Side-chain replacements in a nanobody directed at a DUF86 protein

Target, a DUF86 domain-containing protein from Microbacteriaceae: MRRTDRECLQDALDHLTVLQAHLAESDRDDQMVMDAAALRLSAAIDSVALVSEETRKGAIDGSSWRLIKSMRNRIVHAYGFMDPAVLRATFDDDIGGFERDVRRLLETLRIG

Starting nanobody: EVQLVESGGGLVQAGGSLRLSCVASGIDSGLGNVAWYRQPPGNERDWVATIVFGLTDYADSVKGRFTVSRDNAKNTLYLQMNSLEPEDTATYYCWDQHRQIWGQGTLVTVSS

Structure prediction before any mutation:
């Protein structure tokens, strides 16, 4: 049975909630915390990737989405070469906004 | 209340350079998913460049000539425009994707 766009967006939010908990409960200089948060970010992006393009475009335009997918690909395929400062800045500066985008997409869905 | 204010526009000769700034006020987190758009006289608004998750992408027409950057300590988005051409004449707008707000624009005029 295929997951709906709503279910995929909820999965993304669940991953982001765990990501935020990791960052809140632990020292951000701890590599284990950063690795766990990065895994959750990639999982959240993968969940959004399962959402139909029509739905996703409601809050995330194509240029943004290409870059968001690029971050996921760096985490999954090239994590060892990733600049930790870039990842830390992503968590500090971008995660809250990404969560807001996902919540906005959920708000635009009408499932009767 | 969140506001975006662009500055740095003006009249410049072809081949010249300008640096645009977009300052955000009323935000308590950094600029995360932000973009530059431009509207040539009598035309629709066109995408120019995006920065999200510390990654950048550009429209083909400006690639190699324009550079977008972000200084989150100052809540400022920059667009460095080099090798300007008359077709770059437009009002330039910054766009905050997460908050869905536009700046008021800054006019760039490139004379031949």
């Amino acid at each position: 049975m295929r997951r709906t766009d709503r279910e995929c967006l909820q999965d993304a939010l669940d991953h982001l909630t765990v990501l935020q908990a990791h960052l809140a409960e632990s020292d951000r200089d701890d590599q284990m915390v950063m690795d766990a948060a990065a895994l959750r970010l990639s999982a959240a992006i993968d969940s959004v990737a399962l959402v139909s393009e029509e739905t996703r475009k409601g809050a995330i335009d194509g240029s943004s989405w290409r870059l968001i997918k690029s971050m996921r690909n760096r985490i999954v395929h090239a994590y060892g070469f990733m600049d930790p400062a870039v990842l830390r800045a992503t968590f500090d500066d971008d995660i809250g906004g990404f969560e807001r985008d996902v919540r906005r997409l959920l708000e635009t869905l009408r499932i009767g | 209340e969140v506001q975006l204010v662009e500055s740095g526009g003006g009249l410049v000769q072809a081949g010249g350079s300008l640096r645009l700034s977009c300052v955000a006020s009323g935000i308590d987190s950094g600029l995360g998913n932000v973009a530059w758009y431009r509207q040539p006289p009598g035309n629709e608004r066109d995408w120019v460049a995006t920065i999200v998750f510390g990654l950048t992408d550009y429209a083909d027409s400006v690639k190699g000539r324009f550079t977008v950057s972000r200084d989150n300590a100052k809540n400022t988005l920059y667009l460095q425009m080099n090798s300007l051409e008359p077709e770059d004449t437009a009002t330039y707008y910054c766009w905050d994707q997460h908050r869905q707000i536009w700046g008021q624009g800054t006019l760039v005029t490139v004379s031949s």

The site was a largely helical surface where the target's hydrophobic Leu41, Leu67, Ile68, Met71 and Phe98 lay among polar residues, including Ser64, Asp93, Asp94, Asp101 and Arg104. Residues are numbered sequentially along each chain, not by an antibody scheme. All structures and binding effects described here were computed, and none was measured. Each mutant was built on the running best, initially the starting nanobody, and compared with it.

The first mutant had tyrosine in place of both Leu55 (CDR2) and Arg99 (CDR3). The leucine had rested against the target's Leu67, Ser70, Met71 and Arg74, and the arginine had lain near the like-charged target Arg100. The pair was expected to reduce affinity. Tyr99 lay against that target arginine, while Tyr55 lost contact with Arg74. Any relief of repulsion was apparently outweighed, though neither replacement could be blamed individually.

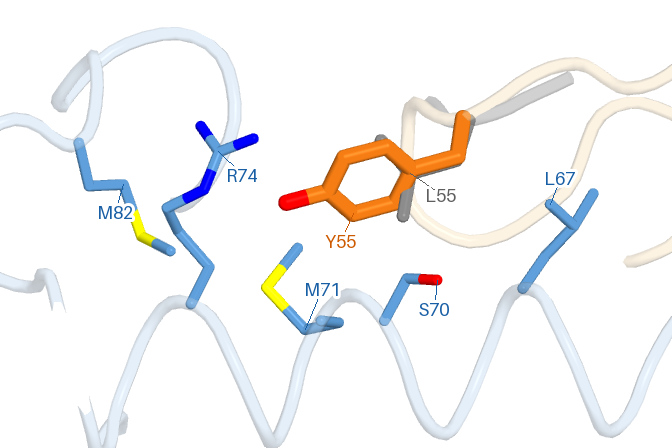
Tyrosine in place of Leu55 near the target's Leu67, Ser70, Met71 and Arg74, with the old side chain gray, the new one orange and target residues blue. Each close-up shows one of several predicted models, with close polar atoms joined by dashes; a bond that most other predictions lack is treated as absent in the text.

Arginine was then put in place of the binder's Gln100, a CDR3 residue that only grazed the target's Ala59 and Arg104. This was expected to enhance affinity, and the mutant became the running best. The longer side chain hydrogen-bonded to the backbone of target Gly58, which may have more than offset its proximity to the positive Arg104.

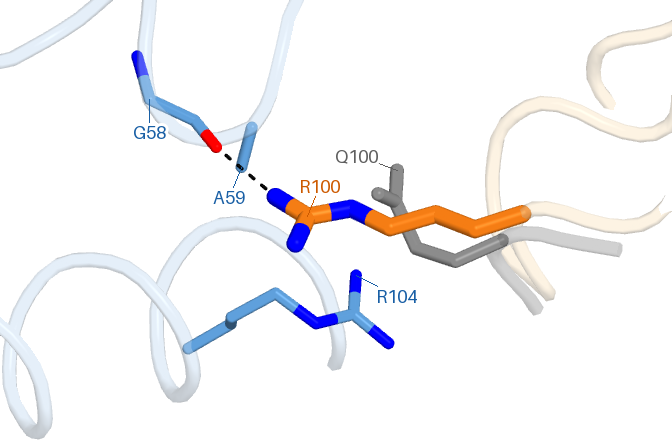
Arginine in place of Gln100, with the target's Gly58, Ala59 and Arg104.

In CDR2, threonine in place of Phe53 was combined with asparagine in place of Thr56. The phenylalanine had sat among the target's Leu41, Ile45, Ile68, Met71, Thr90, Asp94 and Phe98, its backbone hydrogen-bonded to Thr90 and Asp94; Thr56 had only brushed Leu67. The mutant was expected to be a far weaker binder, and it could not be placed reliably on the target. Loss of the ring from its pocket was the likelier cause, although the replacements were not separated.

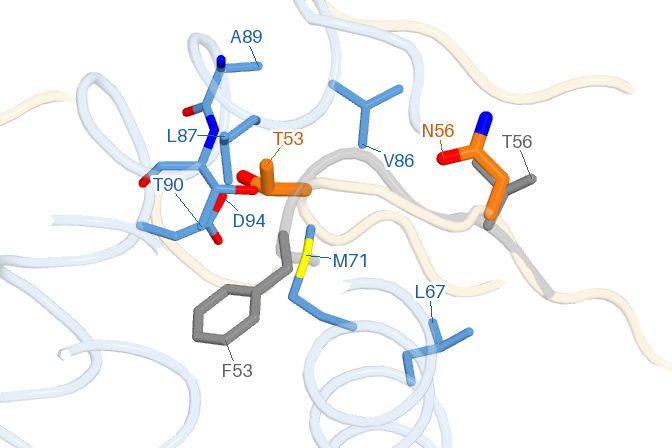
Threonine in place of Phe53 and asparagine in place of Thr56, laid onto the earlier pose, with the target's Leu67, Met71, Thr90 and Asp94.

Another mutant carried tyrosine in place of the pocket-filling Phe53 and asparagine in place of Asp28, a CDR1 residue in marginal contact with target Arg100. A large reduction in affinity was expected. Asn28 made no lasting contact, and Tyr53 lacked the contacts with Leu41, Ile45 and Phe98 and the backbone bond to Thr90. The hydroxyl may have been unwelcome in the nonpolar pocket, but removal of the Asp28 charge could also have contributed.

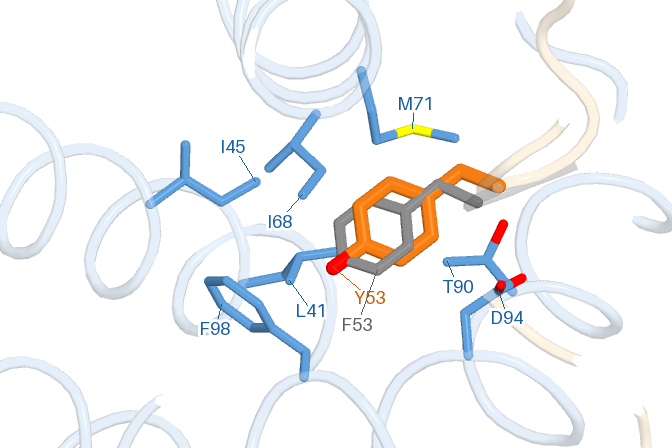
Tyrosine in place of Phe53, with the target's Leu41, Ile45, Ile68, Met71 and Phe98.

Asparagine was next tried in place of the binder's Arg100, which bonded to the target's Gly58 backbone and lay near Arg104. The result was expected to be a weaker binder. Asn100 had no persistent partner, and the binder's His98 lost its hydrogen bond to target Gly97. Like the original glutamine, asparagine probably lacked the reach of arginine.

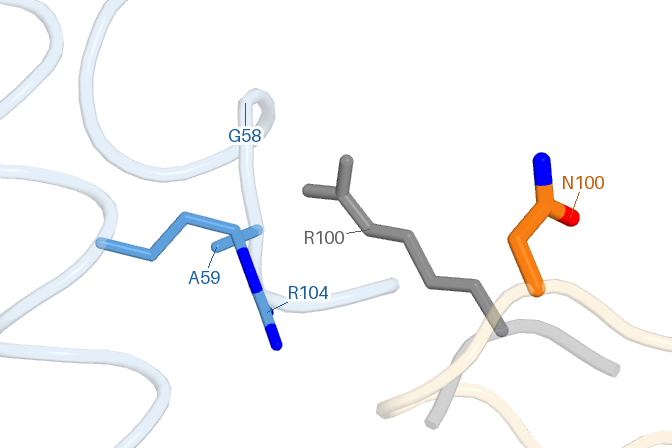
Asparagine in place of the binder's Arg100, with the target's Gly58, Ala59 and Arg104.

Gly30, in CDR1, had no regular contact with the target, and arginine in its place was expected to reduce affinity. The arginine found no stable partner either, while the binder's Asn33 lost its hydrogen bond to target Ser64 and Phe53 lost touch with Ile45. In this setting the replacement seemed to disturb its neighbors without compensation.

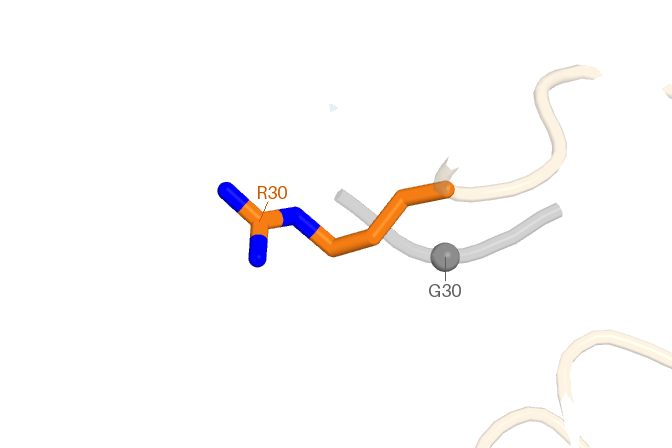
Arginine in place of Gly30, with the old binder laid onto the new pose and no target residue close enough to draw.

The next mutant had asparagine in place of His98. This CDR3 histidine had lain against target Gly97 and hydrogen-bonded to its backbone and to Asp101, while its own backbone bonded to Arg104. The replacement was expected to enhance affinity and was carried forward. Asn98 kept all these interactions, and the Phe53 backbone lost its bond to Thr90, so the contacts did not explain the gain. The smaller amide may simply have fitted more comfortably.

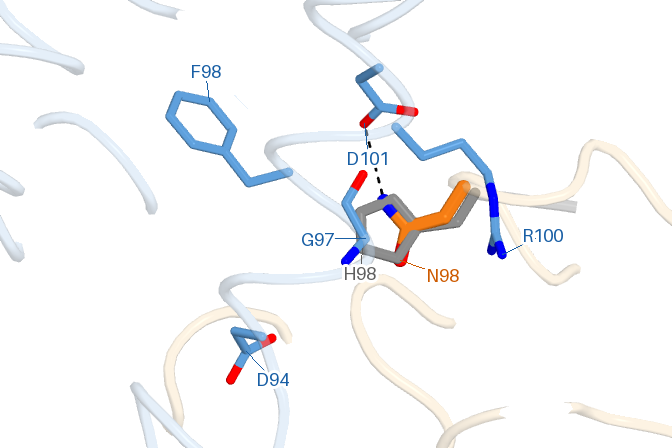
Asparagine in place of His98, with the target's Gly97, Phe98 and Asp101.

Serine was put in place of Gly32, a CDR1 residue that skimmed the target's Asp93 and Asp94. Affinity was expected to be essentially unchanged, and glycine was retained. Ser32 touched and hydrogen-bonded to Asp94, and the Phe53 bond to Thr90 returned. These gains may only have repaid the cost of taking water away from the polar groups.

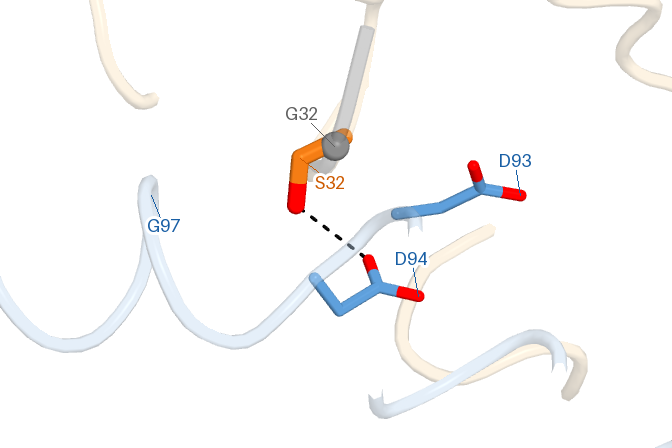
Serine in place of Gly32, with the target's Asp93, Asp94 and Gly97.

With lysine in place of the same Gly32, the nanobody was expected to be a much weaker binder. Lys32 lay against Asp93 but formed no salt bridge, despite the acidic surroundings. Since serine was tolerated, the position probably had room for only a small side chain.

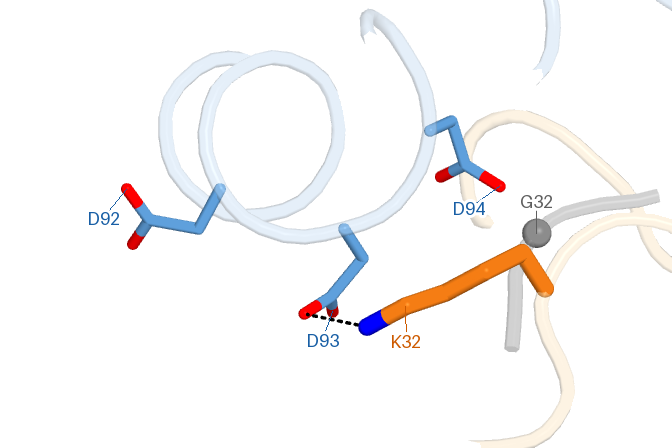
Lysine in place of Gly32, with the target's Asp92, Asp93 and Asp94.

In CDR3, asparagine was tested in place of Gln97, which hydrogen-bonded to the backbone of target Ala59. Little change in affinity was expected, and glutamine stayed. The shorter amide made the same bond, suggesting that either length sufficed.

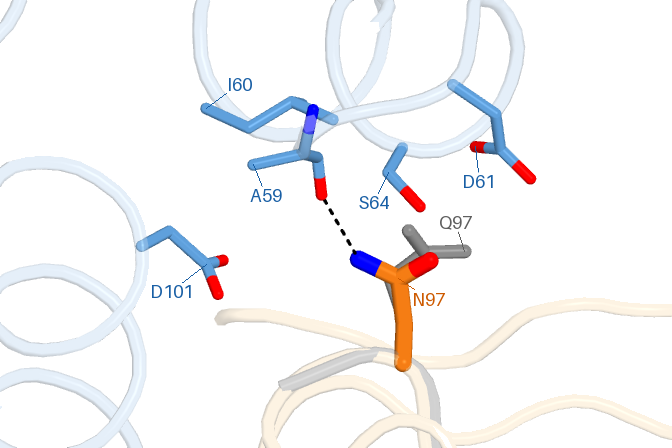
Asparagine in place of Gln97, with the target's Ala59, Ile60 and Asp61.

Leucine in place of Val52, a CDR2 residue lying against the target's Leu67 and Ile68, was expected to reduce affinity. Leu52 kept these contacts and also reached Ser64 and Asp94, but the binder's Leu55 lost Met71. The larger side chain may have crowded polar groups and nudged the loop, so added contact did not mean a better fit.

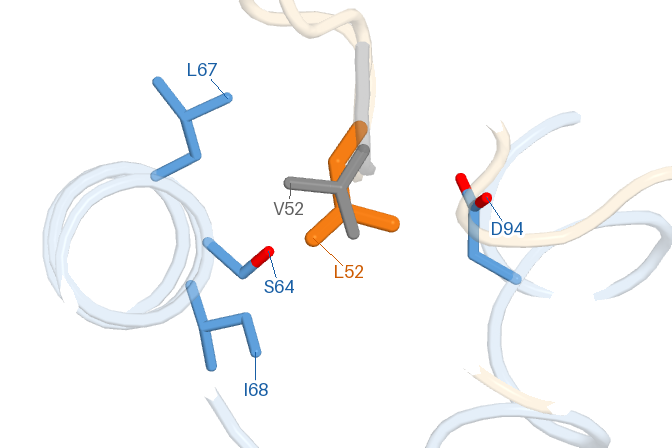
Leucine in place of Val52, with the target's Ser64, Leu67, Ile68 and Asp94.

A CDR1 mutant combined arginine in place of Gly30, still without a target partner, with serine in place of Asn33, which hydrogen-bonded to target Ser64. It was expected to be a stronger binder and became the running best. Ser33 preserved the bond, and Arg30 now lay against Asp93 and formed a salt bridge with it. The binder's Trp95 gained a hydrogen bond to Asp61, and Phe53 regained its bond to Thr90. The shorter serine may have let the loop settle with arginine in reach of the acid. However, serine was never tested alone, and Asn98 had also been added since the earlier Arg30 mutant, so the credit could not be assigned.

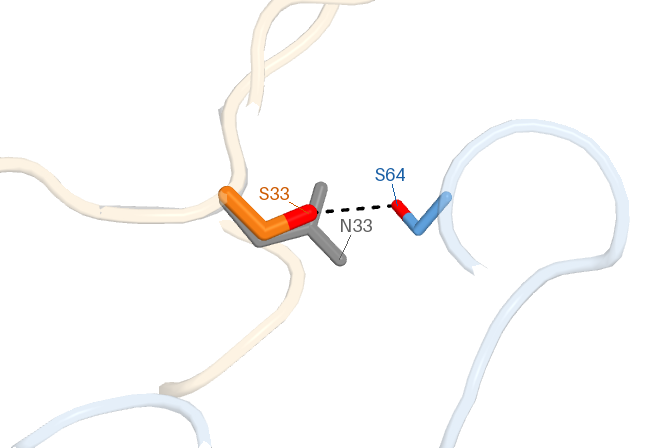
Serine in place of Asn33, with the target's Ser64.

Proline was then put in place of Val52, which by now touched the target's Ser64, Leu67 and Ile68. This was expected to reduce affinity sharply. Pro52 did not reach Ile68, and the binder's Ser33 and Thr50 lost their hydrogen bonds to Ser64 and Ser63, respectively. Proline restricts the backbone and lacks an amide hydrogen, so it probably distorted this part of CDR2.

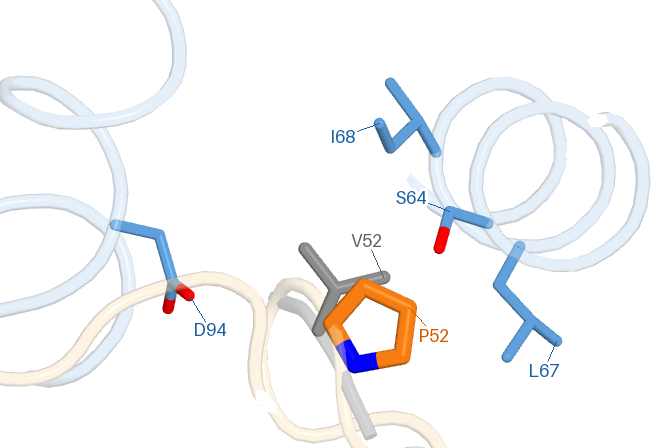
Proline in place of Val52, with the target's Ser64, Leu67 and Ile68.

Leucine in place of Ser33, the partner of target Ser64, was paired with tyrosine in place of Phe53 in the hydrophobic pocket. A far weaker binder was expected, and no dependable binding arrangement emerged. Leucine could not supply the side-chain hydrogen bond, and tyrosine again brought a hydroxyl to the pocket. Either or both may have been responsible.

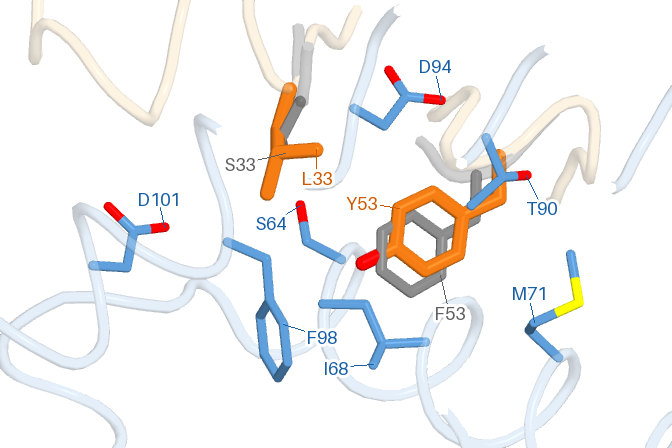
Tyrosine in place of Phe53 and leucine in place of Ser33, with the target's Ser64, Ile68, Met71 and Phe98.

Glycine in place of Phe53, with no other replacement, removed the ring that contacted the target's Leu41, Ile68, Met71, Thr90, Asp94 and Phe98. Affinity was expected to fall steeply. The backbone bonds to Thr90 and Asp94 survived, but the pocket contacts vanished, and the binder's Val52 and Leu55 lost Ile68 and Leu67, respectively. The ring thus appeared both to anchor the nanobody and to position its neighbors.

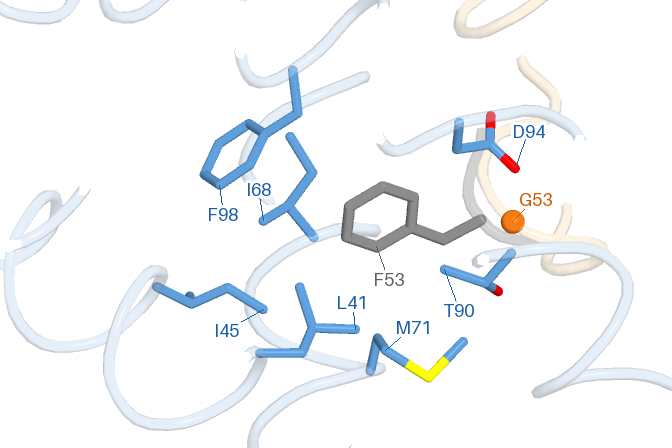
Glycine in place of Phe53, with the target's Leu41, Ile68, Met71 and Phe98.

Aspartate was tried in place of Asn98, whose side chain hydrogen-bonded to the target's Gly97 backbone and Asp101. The mutant was expected to be a weaker binder. Both bonds were lost, and Asp98 put a negative charge beside Asp101. The position probably needed a hydrogen-bond donor, which histidine and asparagine provided and aspartate did not.

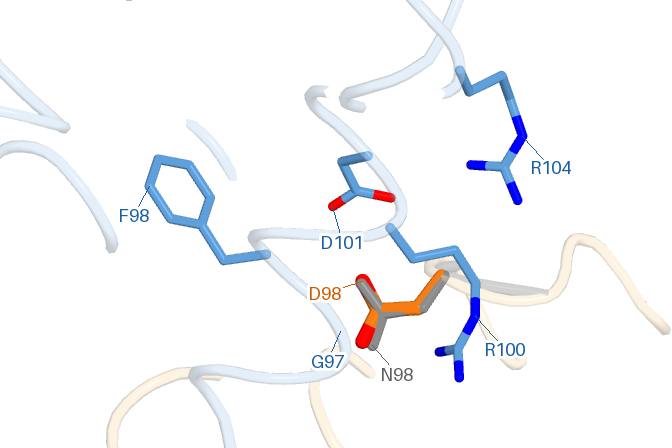
Aspartate in place of Asn98, with the target's Gly97, Asp101 and Arg104.

Tyrosine in place of Leu31, a CDR1 residue in slight contact with target Asp93, was expected to reduce affinity. Tyr31 was equally peripheral, but the binder's Arg30 lay less closely against Asp93, and Gln97 lost its contact with Ile60 and its bond to the Asp61 backbone. The effect was probably indirect, through a shift of the loops.

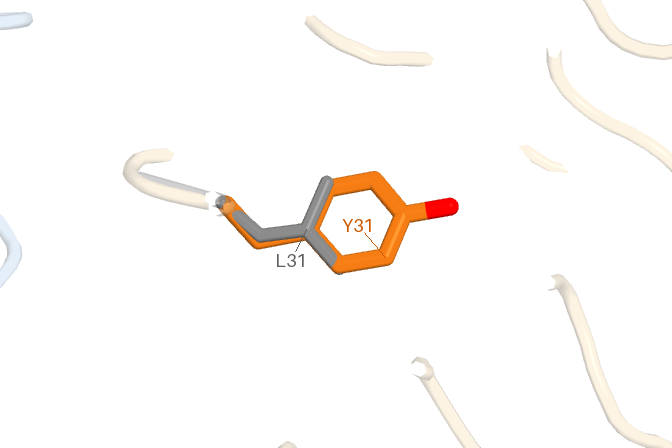
Tyrosine in place of Leu31, with no target residue close enough to draw.

The best design overall had arginine in place of Gly30, serine in place of Asn33, asparagine in place of His98 and arginine in place of Gln100. It was expected to be a far stronger binder than the starting nanobody, and its interface was modelled with confidence.

Final nanobody: EVQLVESGGGLVQAGGSLRLSCVASGIDSRLGSVAWYRQPPGNERDWVATIVFGLTDYADSVKGRFTVSRDNAKNTLYLQMNSLEPEDTATYYCWDQNRRIWGQGTLVTVSS

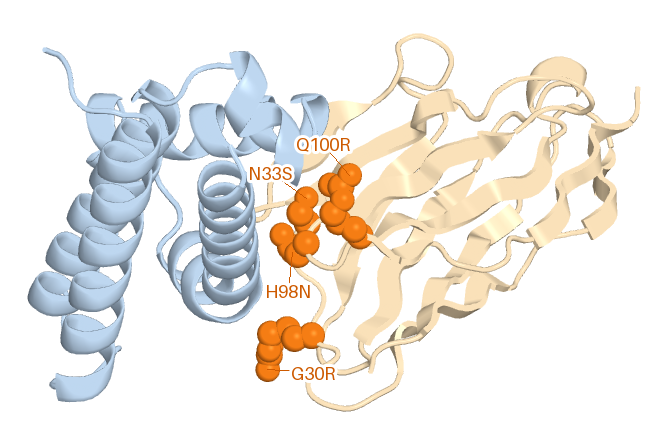
The whole final complex, with the target pale blue, the binder pale orange and the side chains that differ from the start as orange spheres.

The predictions favored a hydrophobic center in CDR2: phenylalanine at binder position 53, in the pocket lined by the target's Leu41, Ile68, Met71 and Phe98, flanked by a compact valine at 52 and leucine at 55. Around it they favored a small hydrogen-bonding residue at 33 facing target Ser64, together with arginine at 30 for Asp93, an amide at 97 and a neutral donor at 98 facing Gly97 and Asp101. Arginine was preferred at binder position 100, although in the final model it lay against target Arg104 without the earlier Gly58 bond. Salt bridges from the binder's Asp57 to Arg66, and from its framework Arg70 to Asp93 and Asp94, were also present but untested. The predictions argued against removing the ring at 53 and, less certainly, adding a hydroxyl to it. They also disfavored leucine or proline at 52, tyrosine at 31, a long side chain at 32, a short one at 100 and a negative charge at 98.